Substitutions in a nanobody modelled against a DUF2294 family protein

The nanobody covered a largely helical surface on a DUF2294 family protein from an Actinomycetes bacterium, where a run of acidic side chains lay beside small and nonpolar ones. All structures and binding outcomes were computed, not measured.

Target: MTSEFEIAPDPHAGRAQCISEDMAELYREQFGRTPGTTTTFFPSEDHVLVVLEDSMVPAERRAVQLGNARGVREARLAAQQACAEQFCGIVVAATGREVRAFTSAHDVQADVATEAFVLHPV

Starting binder: QVQLVESGGGLVRTGGSLRLSCAASGSISRDNRRKWYRQAPGLQREWIATIYDGGVTLYASSVEGRFTGSRENEETVYLYLNNLEPEDTAVYYCEVRDYETAESYWGQGTQVTVSS

Co-folded model of the target and the binder:
């Protein structure tokens, strides 16, 4: 620990860190590797956004290079949606709030995935 | 501050069962998640289960179907280890991270040894 620790922390930092860790673990179990980075943001008190980078396995990268980006993207989206209850469960547990809407996306060229959550208003 | 104590480890034969417990005390949020990890000699620490407040539990694929997590109360969670195999031999650790403070606390670990 240093005497110059940091600028005042984000009030959501603990929840964001817990969500990121749990999302990364779920990604490893569901997709076969831990993302290179996983970052969680609270853009507002009713929204959660998780960005996961470098989560594709070599076979997927090769398929994209060979011209099957559409097939890889469709398979990823299907798998992300199949895990919806687990993704939402992570957010519900961390926030104490129910999820009103959940969306997933993956840019397979850049290897960036998103999991986005809109919470029920309190 | 926060103290975690794991217990319930021991020596069992292949196919046996154990119940591990993780008891937390001190100033921590009552609504917290508990995570179980294990570490075999010479290997990296491996996440195996997360027990959320409210009963939702996530498992690593290596233990799903054999291990079951449950919460007894705000202080204590259990991890039931069933159908144990020699590759389950490890020190098992419990971790809590306070959602409010982002501080992470670990127990000392409990040894599980599975003999052939």
């Amino acid at each position: 620990m240093t005497s110059e620790f940091e600028i005042a922390p984000d009030p959501h930092a603990g929840r964001a860190q817990c969500i990121s860790e749990d999302m990364a673990e779920l990604y490893r179990e569901q997709f076969g590797r831990t993302p290179g980075t996983t970052t969680t943001f609270f853009p507002s008190e009713d929204h959660v956004l998780v960005v996961l980078e470098d989560s594709m396995v070599p076979a997927e990268r090769r398929a994209v290079q060979l011209g099957n980006a559409r097939g890889v993207r469709e398979a990823r989206l299907a798998a992300q949606q199949a895990c919806a209850e687990q993704f939402c469960g992570i957010v519900v547990a961390a926030t104490g709030r129910e999820v009103r809407a959940f969306t997933s996306a993956h840019d397979v060229q850049a290897d960036v995935a998103t999991e986005a959550f809109v919470l029920h208003p309190v | 501050q926060v103290q975690l104590v794991e217990s319930g480890g021991g020596l069992v034969r292949t196919g046996g069962s154990l119940r591990l417990s993780c008891a937390a005390s001190g100033s921590i949020s009552r609504d917290n998640r508990r995570k179980w990890y294990r570490q075999a000699p010479g290997l990296q620490r491996e996440w195996i289960a997360t027990i959320y407040d409210g009963g939702v539990t996530l498992y690593a694929s290596s233990v799903e179907g054999r291990f079951t997590g449950s919460r007894e109360n705000e202080e204590t969670v259990y991890l039931y280890l069933n159908n144990l195999e020699p590759e389950d031999t490890a020190v098992y650790y419990c971790e809590v991270r306070d959602y409010e403070t982002a501080e992470s606390y670990w127990g000392q670990g409990t040894q599980v040894t599975v003999s052939s």

Numbering was sequential along each chain, without an antibody scheme. At the start, binder Arg33, Lys35 and Arg97 formed salt bridges among target Glu21, Asp22 and Glu25, while framework Trp47 and Ser61 reached target Glu29. Binder Tyr52, Leu58 and Tyr99 rested on the adjoining nonpolar surface. Every substitution was made in the running best, initially this design.

1. Versus the running best, the p.Tyr99Arg mutant was predicted to be a much weaker binder. In CDR3, Tyr99 had packed against target Arg15, Cys18, Ala93 and Ala94 and formed a backbone-to-backbone hydrogen bond with Arg15. The mutant could not be placed reliably, so no new contacts were available to explain the loss.

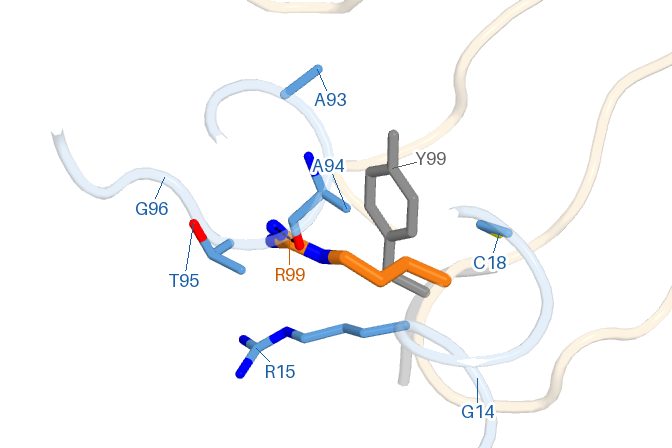
Binder p.Tyr99Arg near target Arg15, Cys18, Ala93 and Ala94, with the old side chain gray, the new one orange and target residues blue. Dashes in these pictures mark polar contacts in a single prediction; the text goes by what most predictions agree on, which may be fewer bonds.

2. Following p.Tyr99Gln, predicted binding was reduced. Glutamine kept the backbone bond to target Arg15 but packed only against Cys18, and binder Arg33 stopped packing on target Asp22. A slimmer, polar side chain probably covered the alanine patch less well than a ring.

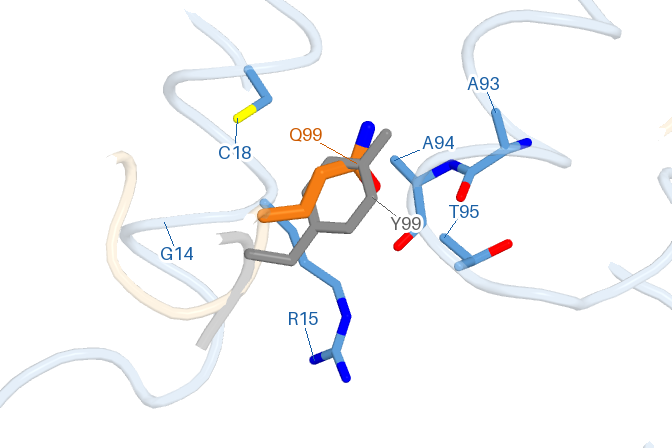
Binder p.Tyr99Gln near target Arg15, Cys18, Ala93 and Ala94.

3. Under p.Tyr99Phe, the modelled interface became neither stronger nor weaker. Phenylalanine preserved the backbone bond and the packing on target Cys18, Ala93 and Ala94, though not on Arg15. This suggested that the ring mattered more than its hydroxyl. Tyr99 was retained.

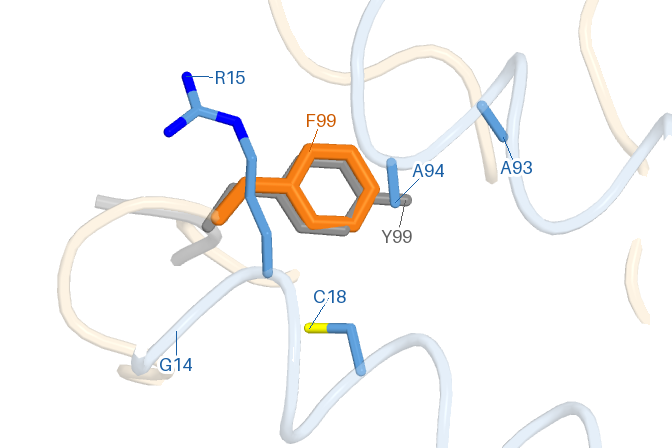
Binder p.Tyr99Phe near target Arg15, Cys18, Ala93 and Ala94.

4. With p.Val56Leu on the binder, predicted binding rose above the running best. Val56, in CDR2, had made no persistent contact, whereas the longer leucine reached target Gln86 and Gly89. Glycine leaves a helix surface open, which plausibly suited a nonpolar side chain with enough reach. Leu56 was carried forward.

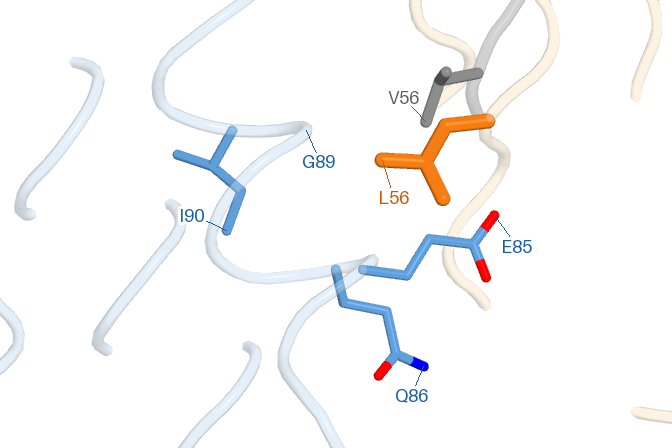
Binder p.Val56Leu near target Gln86 and Gly89.

5. The CDR2 pair p.Gly54Ile/p.Leu58Ile was predicted to make the binder tighter than the running best. Gly54 had lacked a stable contact, but isoleucine there lay against target Gly89, Val92 and Ala93, a good hydrophobic match. Ile58 touched target Gln86 and Ile90, as leucine had. This mutant alone could not apportion the gain, and both substitutions were kept.

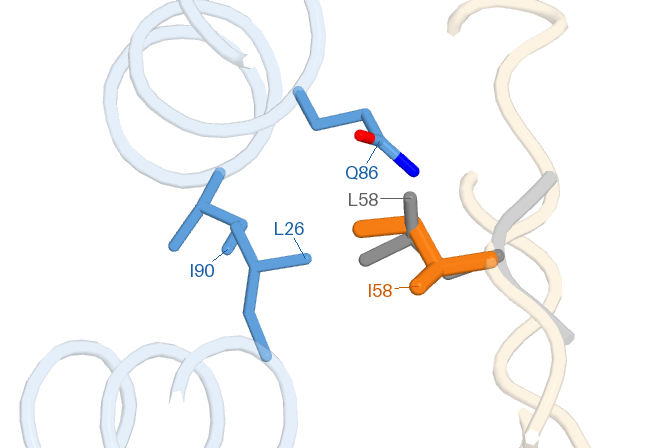
Binder p.Leu58Ile near target Leu26, Gln86 and Ile90.

6. Versus the updated running best, p.Tyr99Arg was probably the weaker binder. Arginine kept the backbone bond to target Arg15 and added hydrogen bonds to the backbone of Ala93 and Ala94, but packed only against Ala94. The polar bonds apparently did not replace the ring's broader coverage.

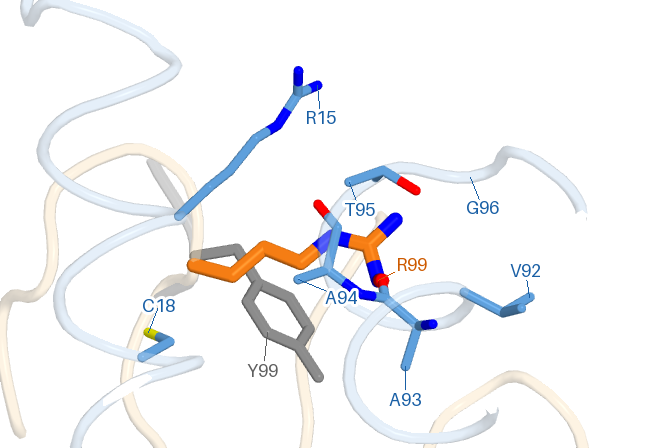
Binder p.Tyr99Arg near target Arg15, Cys18, Ala93 and Ala94.

7. Following p.Tyr52Ile, computed binding fell sharply. Tyr52, in CDR2, had hydrogen-bonded to target Asp22 and packed on Ala93; isoleucine merely touched Asp22 and Ile90. Binder Thr50 and Ile58 gained contacts around target Glu25, while binder Ile54 left target Val92 and binder Ser61 lost its backbone bond to target Glu29. Removing the tyrosine seemed to shift the wider interface.

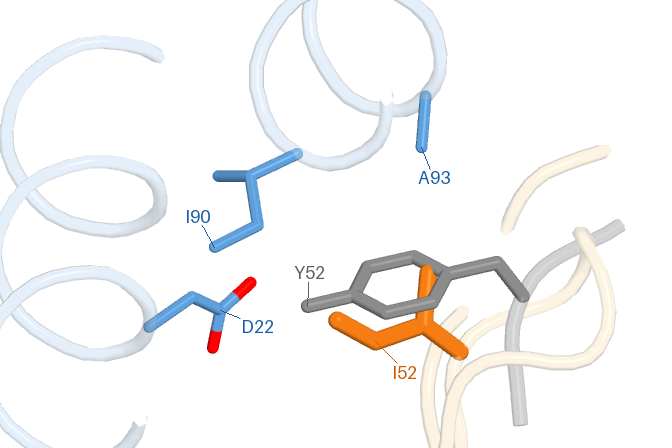
Binder p.Tyr52Ile near target Asp22, Ile90 and Ala93.

8. Under p.Ile58Leu, the predicted interface was about as strong as before. Either isomer packed against target Gln86 and Ile90, and Ile58 stayed. Because this reversal isolated position 58, it pointed to Ile54 as the source of the gain in mutant 5.

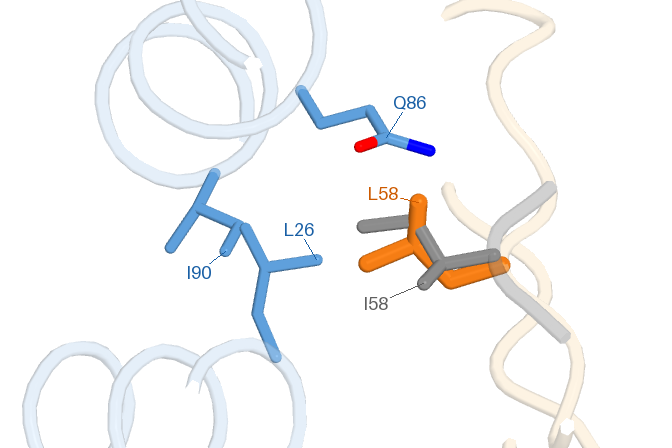
Binder p.Ile58Leu near target Leu26, Gln86 and Ile90.

9. With p.Asn32Ile in CDR1, modelled binding dropped below the running best. Asparagine had only grazed target Ala93, while isoleucine packed on Ala93 and Ala94. However, binder Tyr99 lost its contact with Ala93, and binder Arg33 its packing on target Asp22. The added side chain may have competed for an occupied patch.

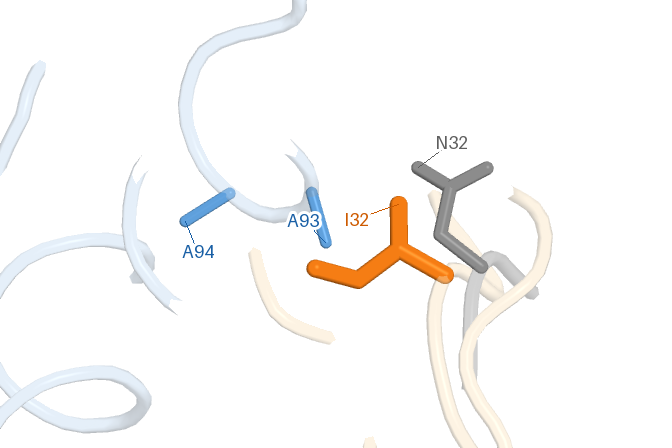
Binder p.Asn32Ile near target Ala93 and Ala94.

10. In CDR3, p.Arg97Tyr likely left the binder neither tighter nor looser. The salt bridge to target Glu21 gave way to a hydrogen bond with the Gly14 backbone, and packing on Cys18 persisted. Binder Arg33 also lost contacts with target Cys18 and Glu21, and binder Tyr99 its backbone bond to target Arg15. The contacts did not explain why these losses were tolerated. Arg97 was retained.

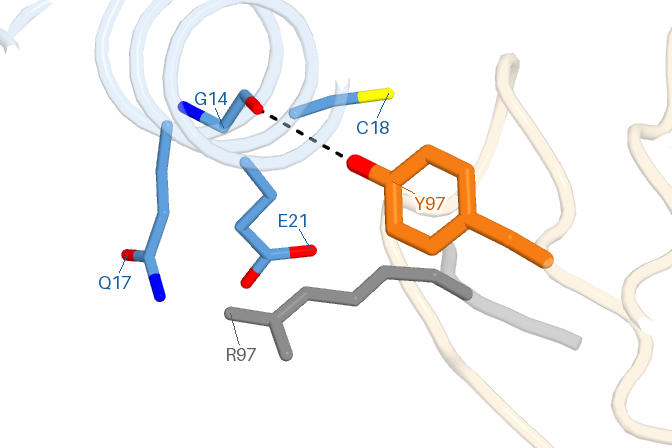
Binder p.Arg97Tyr near target Gly14, Cys18 and Glu21.

11. Versus the running best, p.Tyr52Met/p.Leu56Val was expected to be a far weaker binder. Methionine lay against target Gly89, Ile90 and Ala93 but lacked the hydrogen bond to Asp22. Valine withdrew from target Gln86 and only brushed Glu85 and Gly89, and binder Tyr99 stopped packing on target Arg15. Given mutants 4 and 7, both substitutions probably contributed.

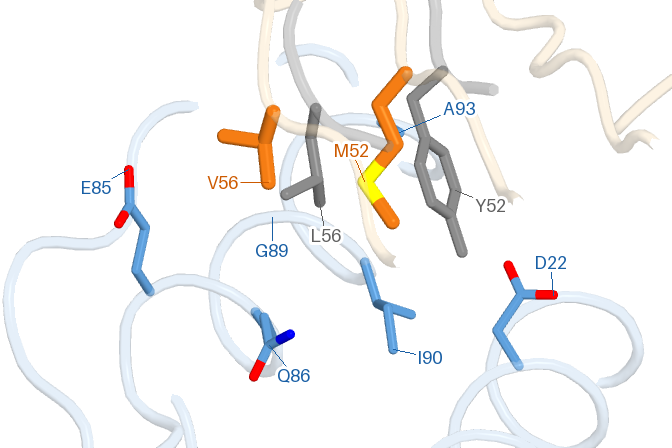
Binder p.Tyr52Met/p.Leu56Val near target Asp22, Gln86, Gly89, Ile90 and Ala93.

12. Following p.Tyr52Ser/p.Tyr59Phe, predicted binding was greatly reduced, and no dependable binding orientation emerged. Serine offered a hydroxyl but was presumably too short to span target Asp22 and Ala93 as Tyr52 had. Binder Tyr59, also in CDR2, had made only marginal contact with target Glu29, although its share of the loss was not isolated.

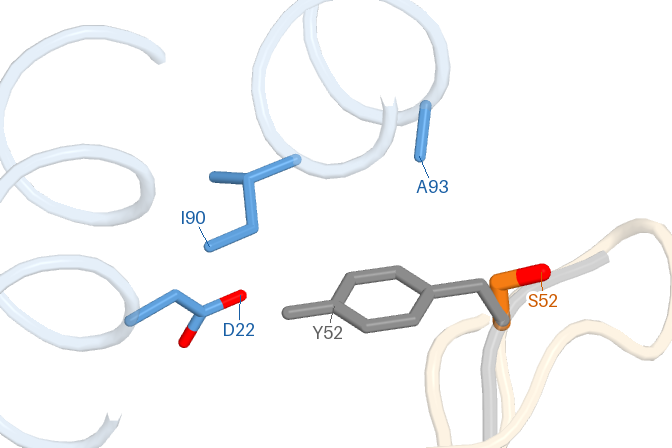
Binder p.Tyr52Ser, laid onto the earlier design's pose, near target Asp22, Ile90 and Ala93.

13. Under p.Asp53Trp, the computed interface became stronger. This CDR2 aspartate had scarcely reached target Ala93. Tryptophan packed against Ala93 and the loop residue Gly96 and hydrogen-bonded to the Ala93 backbone. Its broad ring and NH donor plausibly suited a surface of small residues and accessible backbone. Trp53 was carried forward.

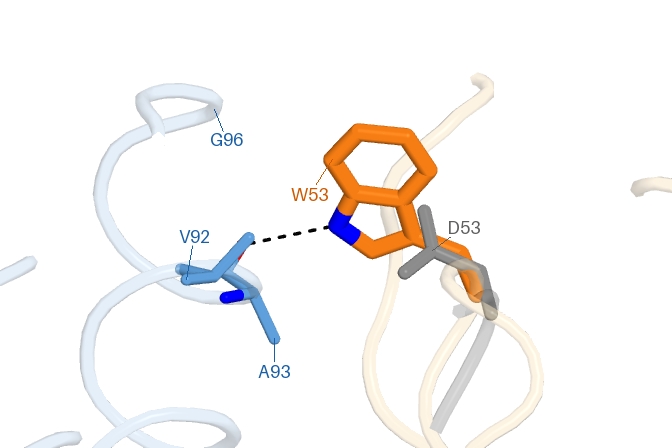
Binder p.Asp53Trp near target Val92, Ala93 and Gly96.

14. With p.Tyr52Arg on the binder, predicted binding fell far below the running best. Tyrosine had bonded to target Asp22 and packed on Asp22 and Ala93, whereas the mutant had no trustworthy placement. A charge complementary to Asp22 was apparently no substitute for the rigid ring and its hydroxyl.

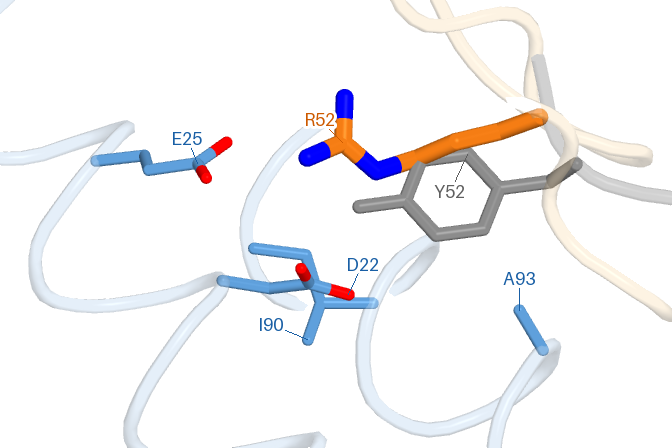
Binder p.Tyr52Arg near target Asp22, Glu25, Ile90 and Ala93.

15. The CDR1 pair p.Asn32Phe/p.Arg33Ser likely made the binder neither tighter nor looser. Arg33 had formed salt bridges with target Glu21 and Asp22 and a hydrogen bond to the Cys18 backbone. Serine held no lasting contact, nor did either residue at binder position 32. The contacts left the tolerance unexplained, and neither substitution was adopted.

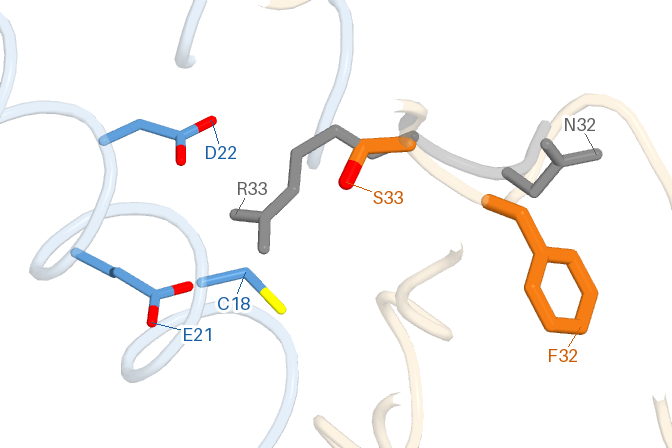
Binder p.Asn32Phe/p.Arg33Ser near target Cys18, Glu21 and Asp22.

16. Versus the running best, now carrying Trp53, p.Tyr99Arg was predicted to be the weaker binder. Arginine bonded to the backbone of target Ala94 but gave up packing on Cys18 and Ala93 and brought positive charge close to Arg15. Binder Arg33 and Ala102 lost contacts with target Cys18 and Gly14, respectively. Repulsion may have compounded the loss of the ring.

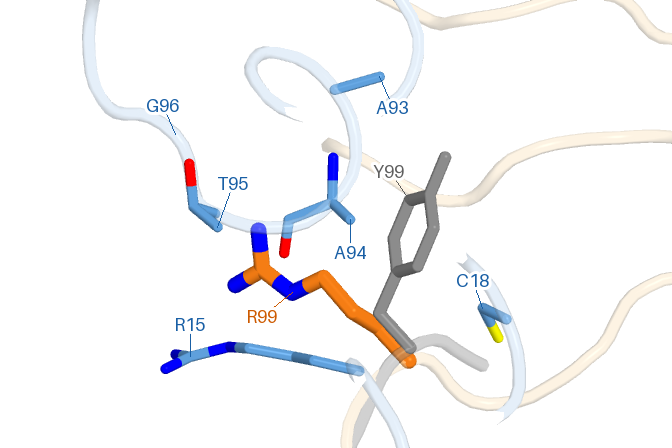
Binder p.Tyr99Arg near target Arg15, Cys18, Ala93 and Ala94.

17. Following p.Arg34Met/p.Tyr99Arg, modelled binding was reduced. Neither residue at CDR1 position 34 engaged the target consistently. Binder Arg99 bonded to the backbone of target Ala93 and Ala94, but sat near the like charge of Arg15 and packed only on Ala94. The outcome resembled mutant 16, suggesting that Met34 offered no rescue.

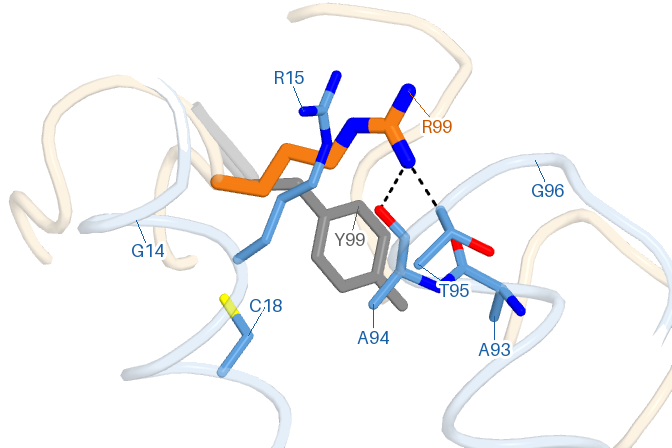
Binder p.Tyr99Arg near target Arg15, Cys18, Ala93 and Ala94.

The best design overall was mutant 13, which carried p.Asp53Trp/p.Gly54Ile/p.Val56Leu/p.Leu58Ile relative to the start. It was predicted to bind far better than the starting design, with a confidently modelled interface.

Final binder: QVQLVESGGGLVRTGGSLRLSCAASGSISRDNRRKWYRQAPGLQREWIATIYWIGLTIYASSVEGRFTGSRENEETVYLYLNNLEPEDTAVYYCEVRDYETAESYWGQGTQVTVSS

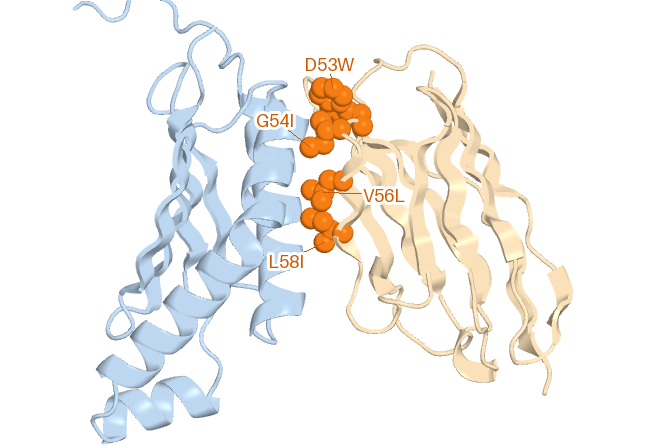
The final complex, with the target pale blue, the binder pale orange and side chains that differ from the start as orange spheres.

The predictions favored nonpolar CDR2 side chains covering the target from Gln86 to Gly96: tryptophan at binder position 53, isoleucine at 54, leucine at 56, and either leucine or isoleucine at 58. They also favored two aromatic anchors, Tyr52 between target Asp22 and Ala93, and tyrosine or phenylalanine at 99 over target Cys18, Ala93 and Ala94. Basic binder residues complemented the target's acidic stretch, but Arg33 and Arg97 each appeared replaceable, and Lys35 and the framework contacts went untested. The changes to avoid, according to the predictions, were replacing Tyr52 with a nonaromatic residue, putting glutamine or arginine at 99, and crowding Tyr99 with isoleucine at 32.